Client: The target is a DUF1893 domain-containing protein: MNINDLKEILLNDNHTIVIYKNDASVFVSDDRGVVPLMKLLQEDKSQLLDSIVVDKVIGKAAALLMVFAGVKEVFTPTISSPAVEVFKNHDIKITFDSEVDRIINRKGDGLCPMETLCLDIDNPEEAFFRISRFQEIGNRGIDS

The starting binder is a nanobody, numbered sequentially: EVQLVESGGGLVQAGGSLRLSCVASGITLSDRLTAWYRQPPGNERDWVATIFLDITAYADSVKGRFTVSRDNAKNTLYLQMNSLEPEDTATYYCWDYQDDIWGQGTLVTVSS

This is the structural model for those sequences.
């Protein structure tokens, strides 16, 4: 499968993210933000190495996670300027339709919270750590 | 009922300092992701700073001048603003991610 095959899957079925993994399987998700990437990374950090990703909207947090995962090729209709800067400094093929200054939440009133947590860092491992801590704490609150 | 109440805004000369407070009730801030945003007159709301546990993050425009902090005993979020510039003029809001709660805002006006 190539990037164009994944674009068709994303658009035809209106998914948020489609990934061609290194075991030749295809992962799809309708979950927003970094949730799908974190799920896959937490299961097995190596499963995204050399993968191909098509994601509806990519902000800096997602870009840092894709670098951390060793993703080979990425397409997105919409990318943020901070995310473009992340990809510039890494050996990942990135194509996109439009670039925006920042990724806005669904309500249109602010940044997605993962963006606020990651906007001032450049280290992919640190991004994974911060997001992991946030998810761990959120899970404790949900359980209680 | 969950509330966030900002205070500490006002008129200050360029180069001056202010400390904003955001007092929470109905939730405990200690392990939440919380943030300061600001809305300059006639503009969209902009992210300023985030605090989560011991992690802080800042917009480039305020880095080195603003400090976000939290006093868990007082259940209060702070924004210390130093070296204020006219461009910092805005209504400042605190925000809690988990419950998606915003305060009502406190106005900061920086005169040249």
């Amino acid at each position: 499968m190539n990037i164009n095959d994944l674009k068709e899957i994303l658009l035809n079925d209106n998914h948020t993210i489609v990934i061609y993994k290194n075991d030749a399987s295809v992962f799809v998700s309708d979950d927003r933000g970094v949730v799908p990437l974190m799920k896959l990374l937490q299961e097995d950090k190596s499963q995204l190495l050399d993968s191909i990703v098509v994601d509806k909207v990519i902000g800096k947090a997602a870009a840092l996670l894709m670098v951390f995962a060793g993703v080979k090729e990425v397409f997105t209709p919409t990318i943020s300027s901070p995310a473009v800067e992340v990809f510039k400094n890494h050996d990942i093929k990135i194509t996109f339709d439009s670039e925006v200054d920042r990724i806005i939440n669904r309500k249109g009133d602010g940044l997605c919270p993962m963006e606020t947590l990651c906007l001032d860092i450049d280290n992919p491992e640190e991004a994974f750590f911060r997001i992991s801590r946030f998810q761990e704490i959120g899970n404790r609150g949900i359980d209680s | 009922e969950v509330q966030l109440v900002e205070s500490g805004g006002g008129l200050v000369q360029a180069g001056g300092s202010l400390r904003l407070s955001c007092v929470a009730s109905g939730i405990t801030l200690s392990d939440r992701l919380t943030a300061w945003y600001r809305q300059p007159p006639g503009n969209e709301r902009d992210w300023v700073a985030t605090i989560f546990l011991d992690i802080t993050a800042y917009a480039d425009s305020v880095k080195g001048r603003f400090t976000v902090s939290r006093d868990n005993a007082k259940n209060t979020l702070y924004l210390q603003m130093n070296s204020l510039e006219p461009e910092d003029t805005a209504t400042y809001y605190c925000w809690d991610y988990q419950d998606d709660i915003w305060g009502q805002g406190t106005l900061v006006t920086v005169s040249s």

Consultant: All structures and binding effects here are model predictions, so experiments might show something different.

Client: Binder Thr56 grazes target Asp120 and Arg130, while binder Asp100 forms a salt bridge with target Lys107. Evaluate Thr56Asn/Asp100Asn: better binder, worse, or equivalent?

Consultant: A better binder, by prediction, and it becomes the reference. Asn56 stays peripheral, Asn100 rests against Lys107 without the salt bridge, and binder Leu33 gains contact with target Pro113. Removing a negative charge near target Asp109 may help, though neither substitution is tested alone.

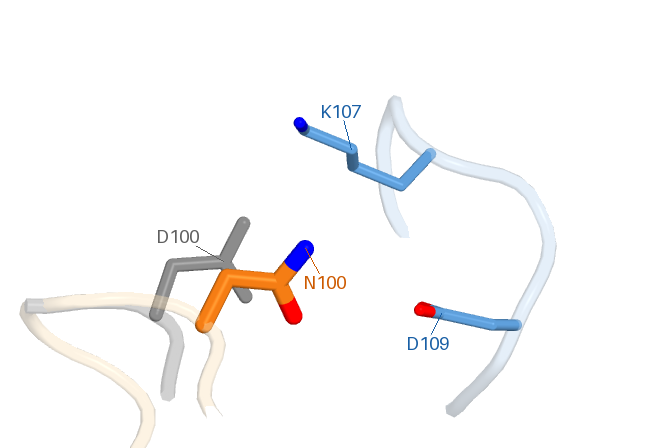
Asp100Asn near target Lys107 and Asp109, with the old side chain gray, the new one orange and target residues blue. Dashes in these pictures mark polar contacts in a single prediction; the text goes by what most predictions agree on, which may be fewer bonds.

Client: Phe52, in the binder's CDR2 loop, packs against target Leu117, Arg133, Phe134 and Ile137. What happens to affinity with Phe52Val?

Consultant: Predicted affinity falls sharply, and no reliable binding pose emerges. Valine is probably too short to fill this largely hydrophobic patch.

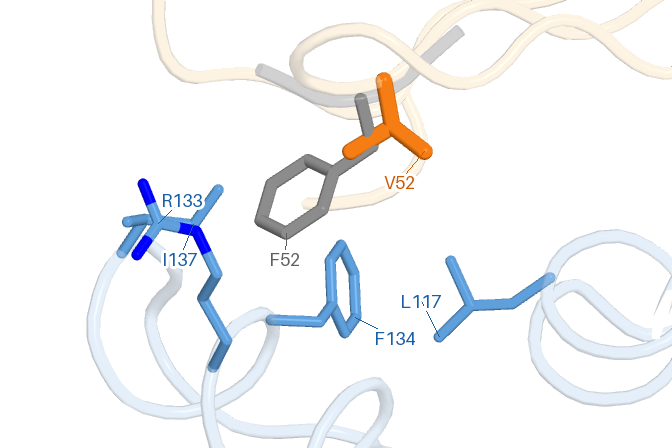
Phe52Val with target Leu117, Arg133, Phe134 and Ile137.

Client: Binder Thr34, in CDR1, has no stable target contact. Could Thr34Leu/Phe52Tyr, which also changes the ring on that patch, weaken the interaction?

Consultant: Yes, it is predicted to weaken it greatly, leaving no convincing pose. Burying tyrosine's hydroxyl may be costly, but its effect cannot be separated from that of Leu34.

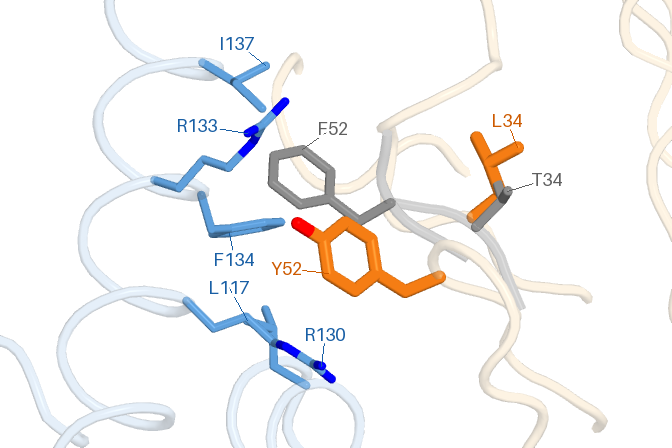
Thr34Leu/Phe52Tyr with target Leu117, Arg130, Arg133, Phe134 and Ile137.

Client: Binder Ala57, in CDR2, only brushes target Thr116, Leu117, Asp120 and Arg130. How does Ala57Tyr fare against the reference?

Consultant: It fares far worse in the predictions, with no dependable pose. Alanine likely sits in a space too tight for a ring.

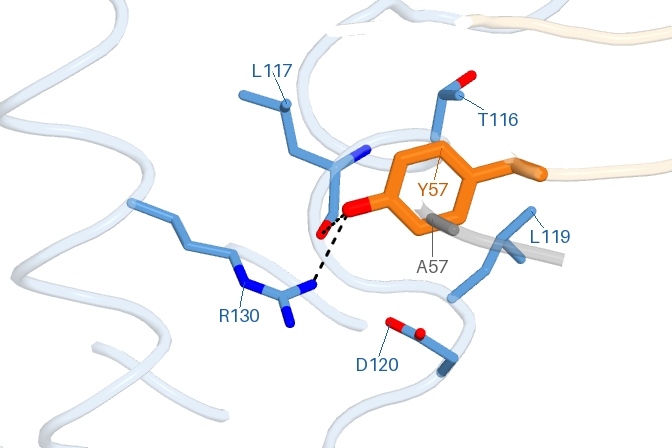
Ala57Tyr among target Thr116, Leu117, Leu119, Asp120 and Arg130.

Client: Is Thr34Leu/Phe52Leu an upgrade? It again replaces the noncontacting threonine and the phenylalanine on the target's hydrophobic patch.

Consultant: Yes, a predicted upgrade, and the new reference. Leu52 keeps the same target partners, while Leu34 makes no lasting contact. Binder Asp31 gains a salt bridge to target Arg140, and binder Ile55 now meets target Arg133. Leucine may fit the patch more comfortably than a ring while reaching farther than valine, though Leu34 could contribute indirectly.

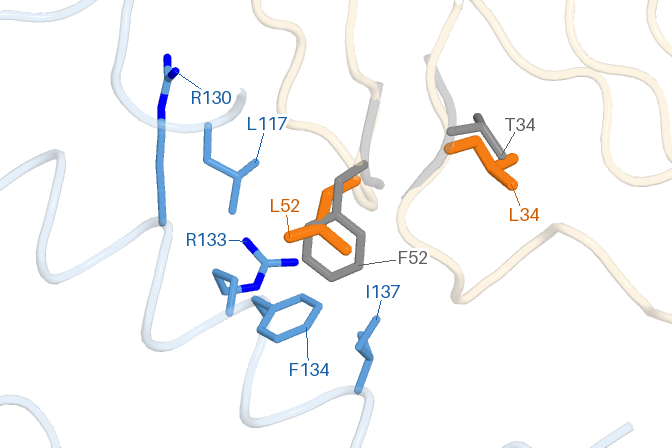
Thr34Leu/Phe52Leu with target Leu117, Arg130, Arg133, Phe134 and Ile137.

Client: Binder Asn56 skims target Asp120 and Arg130, and binder Asn100, in CDR3, leans on target Lys107. Give me a call on Asn56Thr/Asn100Asp: keep, cut, or indifferent?

Consultant: Cut; predicted binding worsens greatly, and the pose becomes uncertain. This reverses the first pair of substitutions, and may restore an unfavorable charge beside target Asp109.

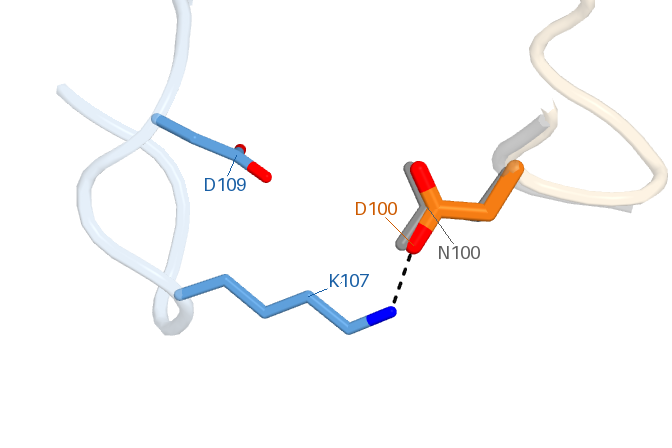
Asn100Asp near target Lys107 and Asp109.

Client: Binder Leu33, in CDR1, contacts target Pro113, Leu117 and Phe134, while binder Ile55 lies against target Arg130 and Arg133. Is Leu33Ala/Ile55Glu better, worse, or equivalent?

Consultant: A much worse binder, as modelled, with no credible pose. Glutamate might seem suited to the arginines, but both substitutions remove hydrophobic surface that probably supports packing. Either could be responsible.

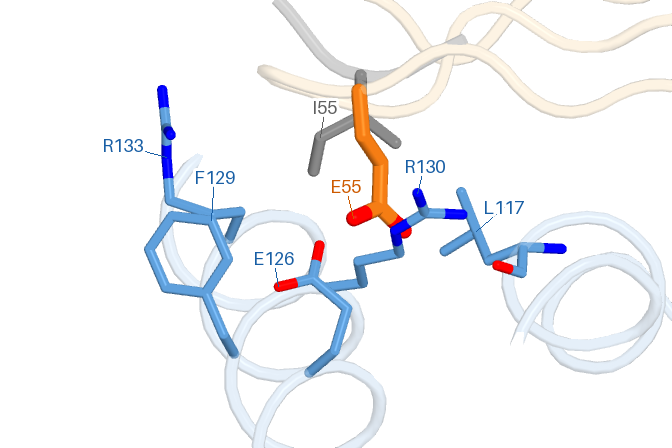
Ile55Glu, overlaid on the earlier design's pose, with target Glu126, Phe129, Arg130 and Arg133.

Client: Binder Tyr58, in CDR2, hydrogen-bonds through its backbone to target Asp120. What happens to affinity when Tyr58Glu is introduced?

Consultant: Computed affinity drops steeply, and no trustworthy complex forms. Glutamate could in principle keep a backbone bond, but its charge probably repels Asp120, and losing the ring may matter too.

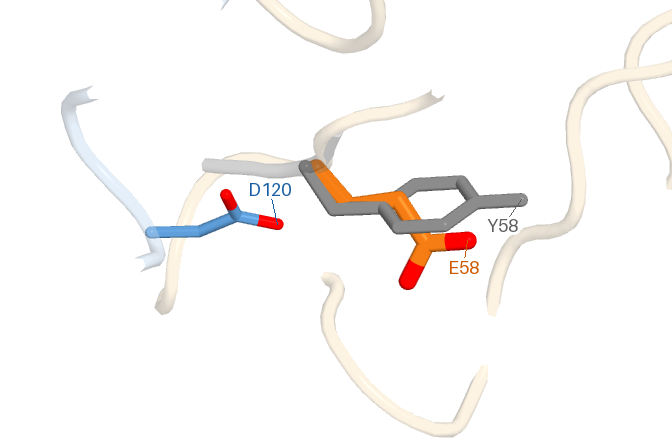
Tyr58Glu, overlaid on the earlier design's pose, beside target Asp120.

Client: Binder Thr50 touches and hydrogen-bonds to target Thr116, and binder Leu52 covers the hydrophobic patch. Could Thr50Arg/Leu52Trp weaken the interaction?

Consultant: Yes, severe weakening is expected, and the mutant has no settled pose. Both new side chains are much larger, so crowding is plausible, as is loss of the threonine's hydrogen bond. Their separate effects are unknown.

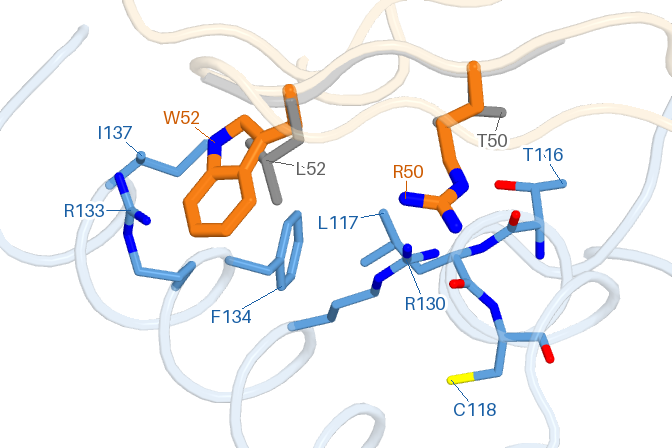
Thr50Arg/Leu52Trp, overlaid on the earlier design's pose, with target Thr116, Leu117, Arg133, Phe134 and Ile137.

Client: Next to Leu52 on that patch, binder Leu53 contacts target Arg133 and Ile137. Briefly, how does Leu52Phe/Leu53Gly fare?

Consultant: It is predicted to fare far worse than the reference. Phe52 reaches the same residues as leucine, but Gly53 has no steady contact. Binder Leu33 also loses target Pro113, and binder Ile55 loses target Arg133. Glycine may strip packing and loosen the loop, although the returning phenylalanine could share the blame.

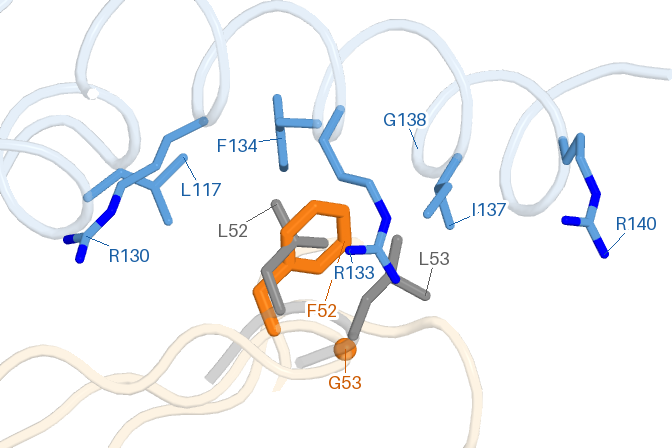
Leu52Phe/Leu53Gly with target Leu117, Arg133, Phe134, Ile137 and Arg140.

Client: Is Leu53Lys alone an upgrade, replacing that same leucine against target Arg133 and Ile137?

Consultant: No, it is a large predicted downgrade, without a reliable pose. Lysine likely packs less well on Ile137 and brings positive charge close to the target's arginines.

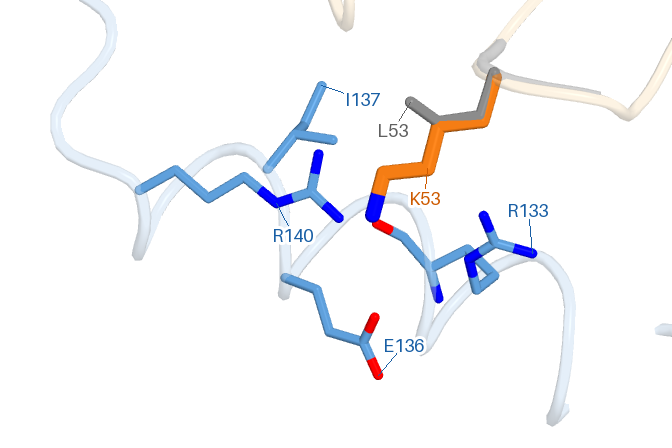
Leu53Lys, overlaid on the earlier design's pose, with target Arg133, Glu136, Ile137 and Arg140.

Client: Binder Asn100 rests against target Lys107. What is your call on Asn100Tyr: keep, cut, or indifferent?

Consultant: Keep; predicted binding improves, and this mutant becomes the reference. Tyr100 retains the Lys107 contact and adds both packing and a hydrogen bond with target Asp109. A long, neutral side chain with a polar tip seems well suited to these oppositely charged neighbors.

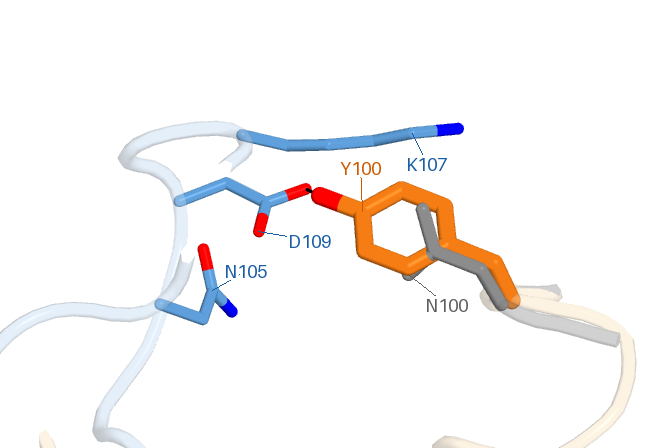
Asn100Tyr with target Asn105, Lys107 and Asp109.

Client: Binder Leu52 sits on the hydrophobic patch, and the backbone of binder Tyr58 bonds to target Asp120. Evaluate Leu52Phe/Tyr58Thr: better, worse, or equivalent?

Consultant: A far worse binder, by prediction. Phe52 keeps the patch contacts, but Thr58 loses the bond and hardly reaches Asp120. Binder Lys63 loses its hydrogen bond to the Asp120 backbone, and binder Ile55 again parts from target Arg133. The loop may shift, though neither substitution can be singled out.

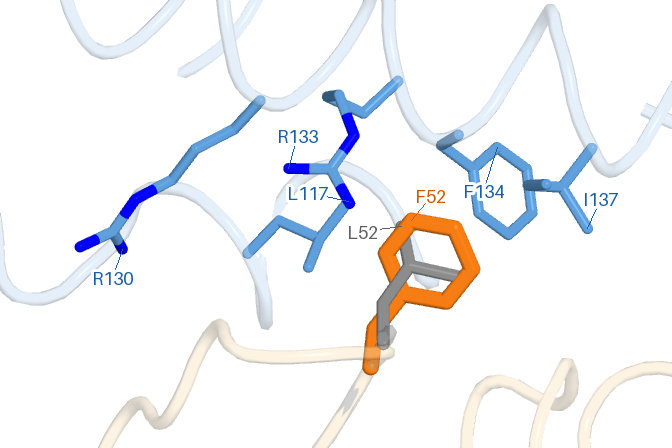
Leu52Phe with target Leu117, Arg130, Arg133, Phe134 and Ile137.

Client: Binder Ala57 still lightly touches target Thr116, Leu117, Asp120 and Arg130. What happens to affinity with Ala57Ile?

Consultant: Modelled affinity falls a long way, with no clear pose. Isoleucine and tyrosine both do badly here, suggesting that alanine's light contacts do not mean there is room to grow.

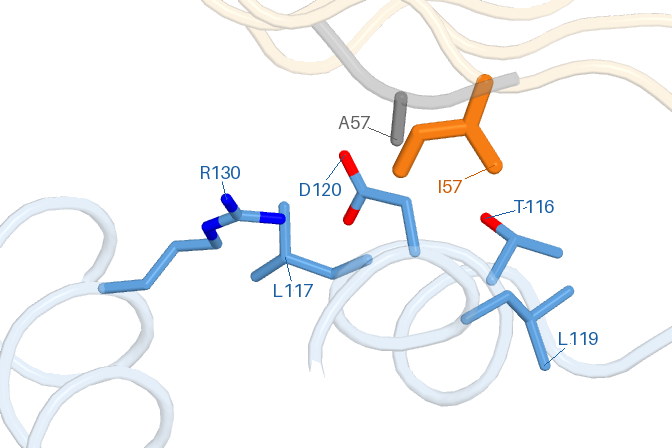
Ala57Ile among target Thr116, Leu117, Leu119, Asp120 and Arg130.

Client: In the current reference, binder Ile55 nestles against target Phe129, Arg130 and Arg133. Could Ile55Tyr weaken the interaction?

Consultant: Yes, the predicted loss is large, and the binder cannot be placed with confidence. Isoleucine probably fits along the nonpolar stems of the arginines in a way that a longer, flat tyrosine cannot.

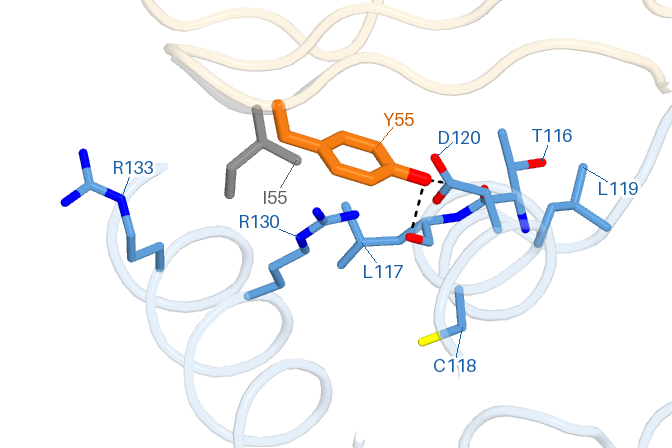
Ile55Tyr with target Leu117, Asp120, Arg130 and Arg133.

Client: Binder Tyr100 contacts target Lys107 and hydrogen-bonds to target Asp109. How does Tyr100Asp fare against the reference?

Consultant: It fares far worse, as computed. Asp100 regains the Lys107 salt bridge, and binder Trp102 picks up target Gly110. However, tyrosine's hydrogen bond is gone, as is the bond from binder Lys63 to target Asp120, and the new carboxylate sits close to Asp109. Repulsion and lost contacts likely outweigh the salt bridge.

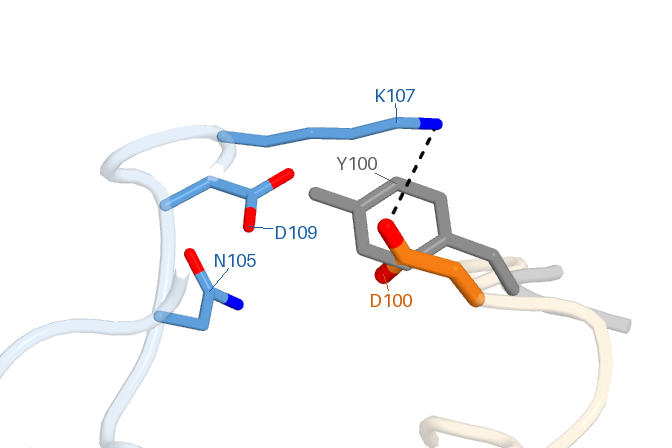
Tyr100Asp with target Asn105, Lys107 and Asp109.

Client: Which design comes out best overall?

Consultant: The one carrying Thr34Leu/Phe52Leu/Thr56Asn/Asp100Tyr, which has a confidently modelled interface and is predicted to bind far better than the start: EVQLVESGGGLVQAGGSLRLSCVASGITLSDRLLAWYRQPPGNERDWVATILLDINAYADSVKGRFTVSRDNAKNTLYLQMNSLEPEDTATYYCWDYQDYIWGQGTLVTVSS

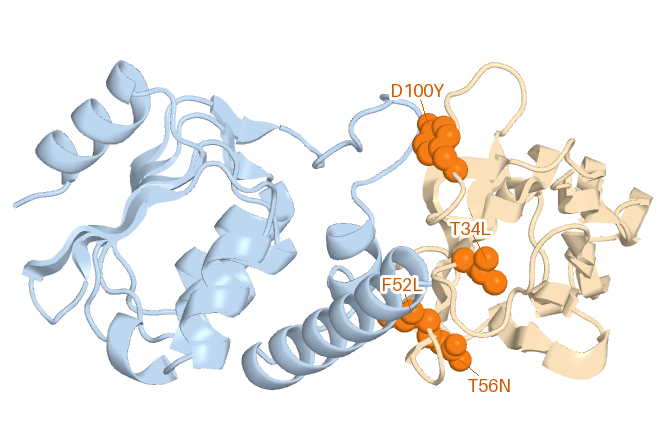
The final complex, with the target pale blue, the binder pale orange and side chains that differ from the start as orange spheres.

Client: What does this target want from a binder?

Consultant: The predictions favor closely fitting hydrophobic side chains on its helical surface, around Pro113, Leu117, Arg133, Phe134 and Ile137. Binder Leu33, Leu52, Leu53, Ile55 and Tyr97 supply them. At the target loop bearing Lys107 and Asp109, they favor a neutral residue that can both pack and hydrogen-bond, as binder Tyr100 does.

Polar contacts surround this core: binder Thr50 with target Thr116, binder Asp54 with target Arg133, and the binder's Tyr58 backbone and Lys63 with target Asp120. The framework adds contacts that no substitution probes. Its Tyr37, Trp47 and Trp102 lie along the target stretch from Asp109 to Leu119, and its Glu44 and Asp46 form salt bridges with target Arg102.

On the binder, the predictions argue against enlarging Ala57, shortening position 52 to valine, and placing lysine at 53, tyrosine at 55, or an acidic residue at 58 or 100. Shrinking Leu33 or enlarging Thr50 also looks risky, though that evidence comes only from paired substitutions.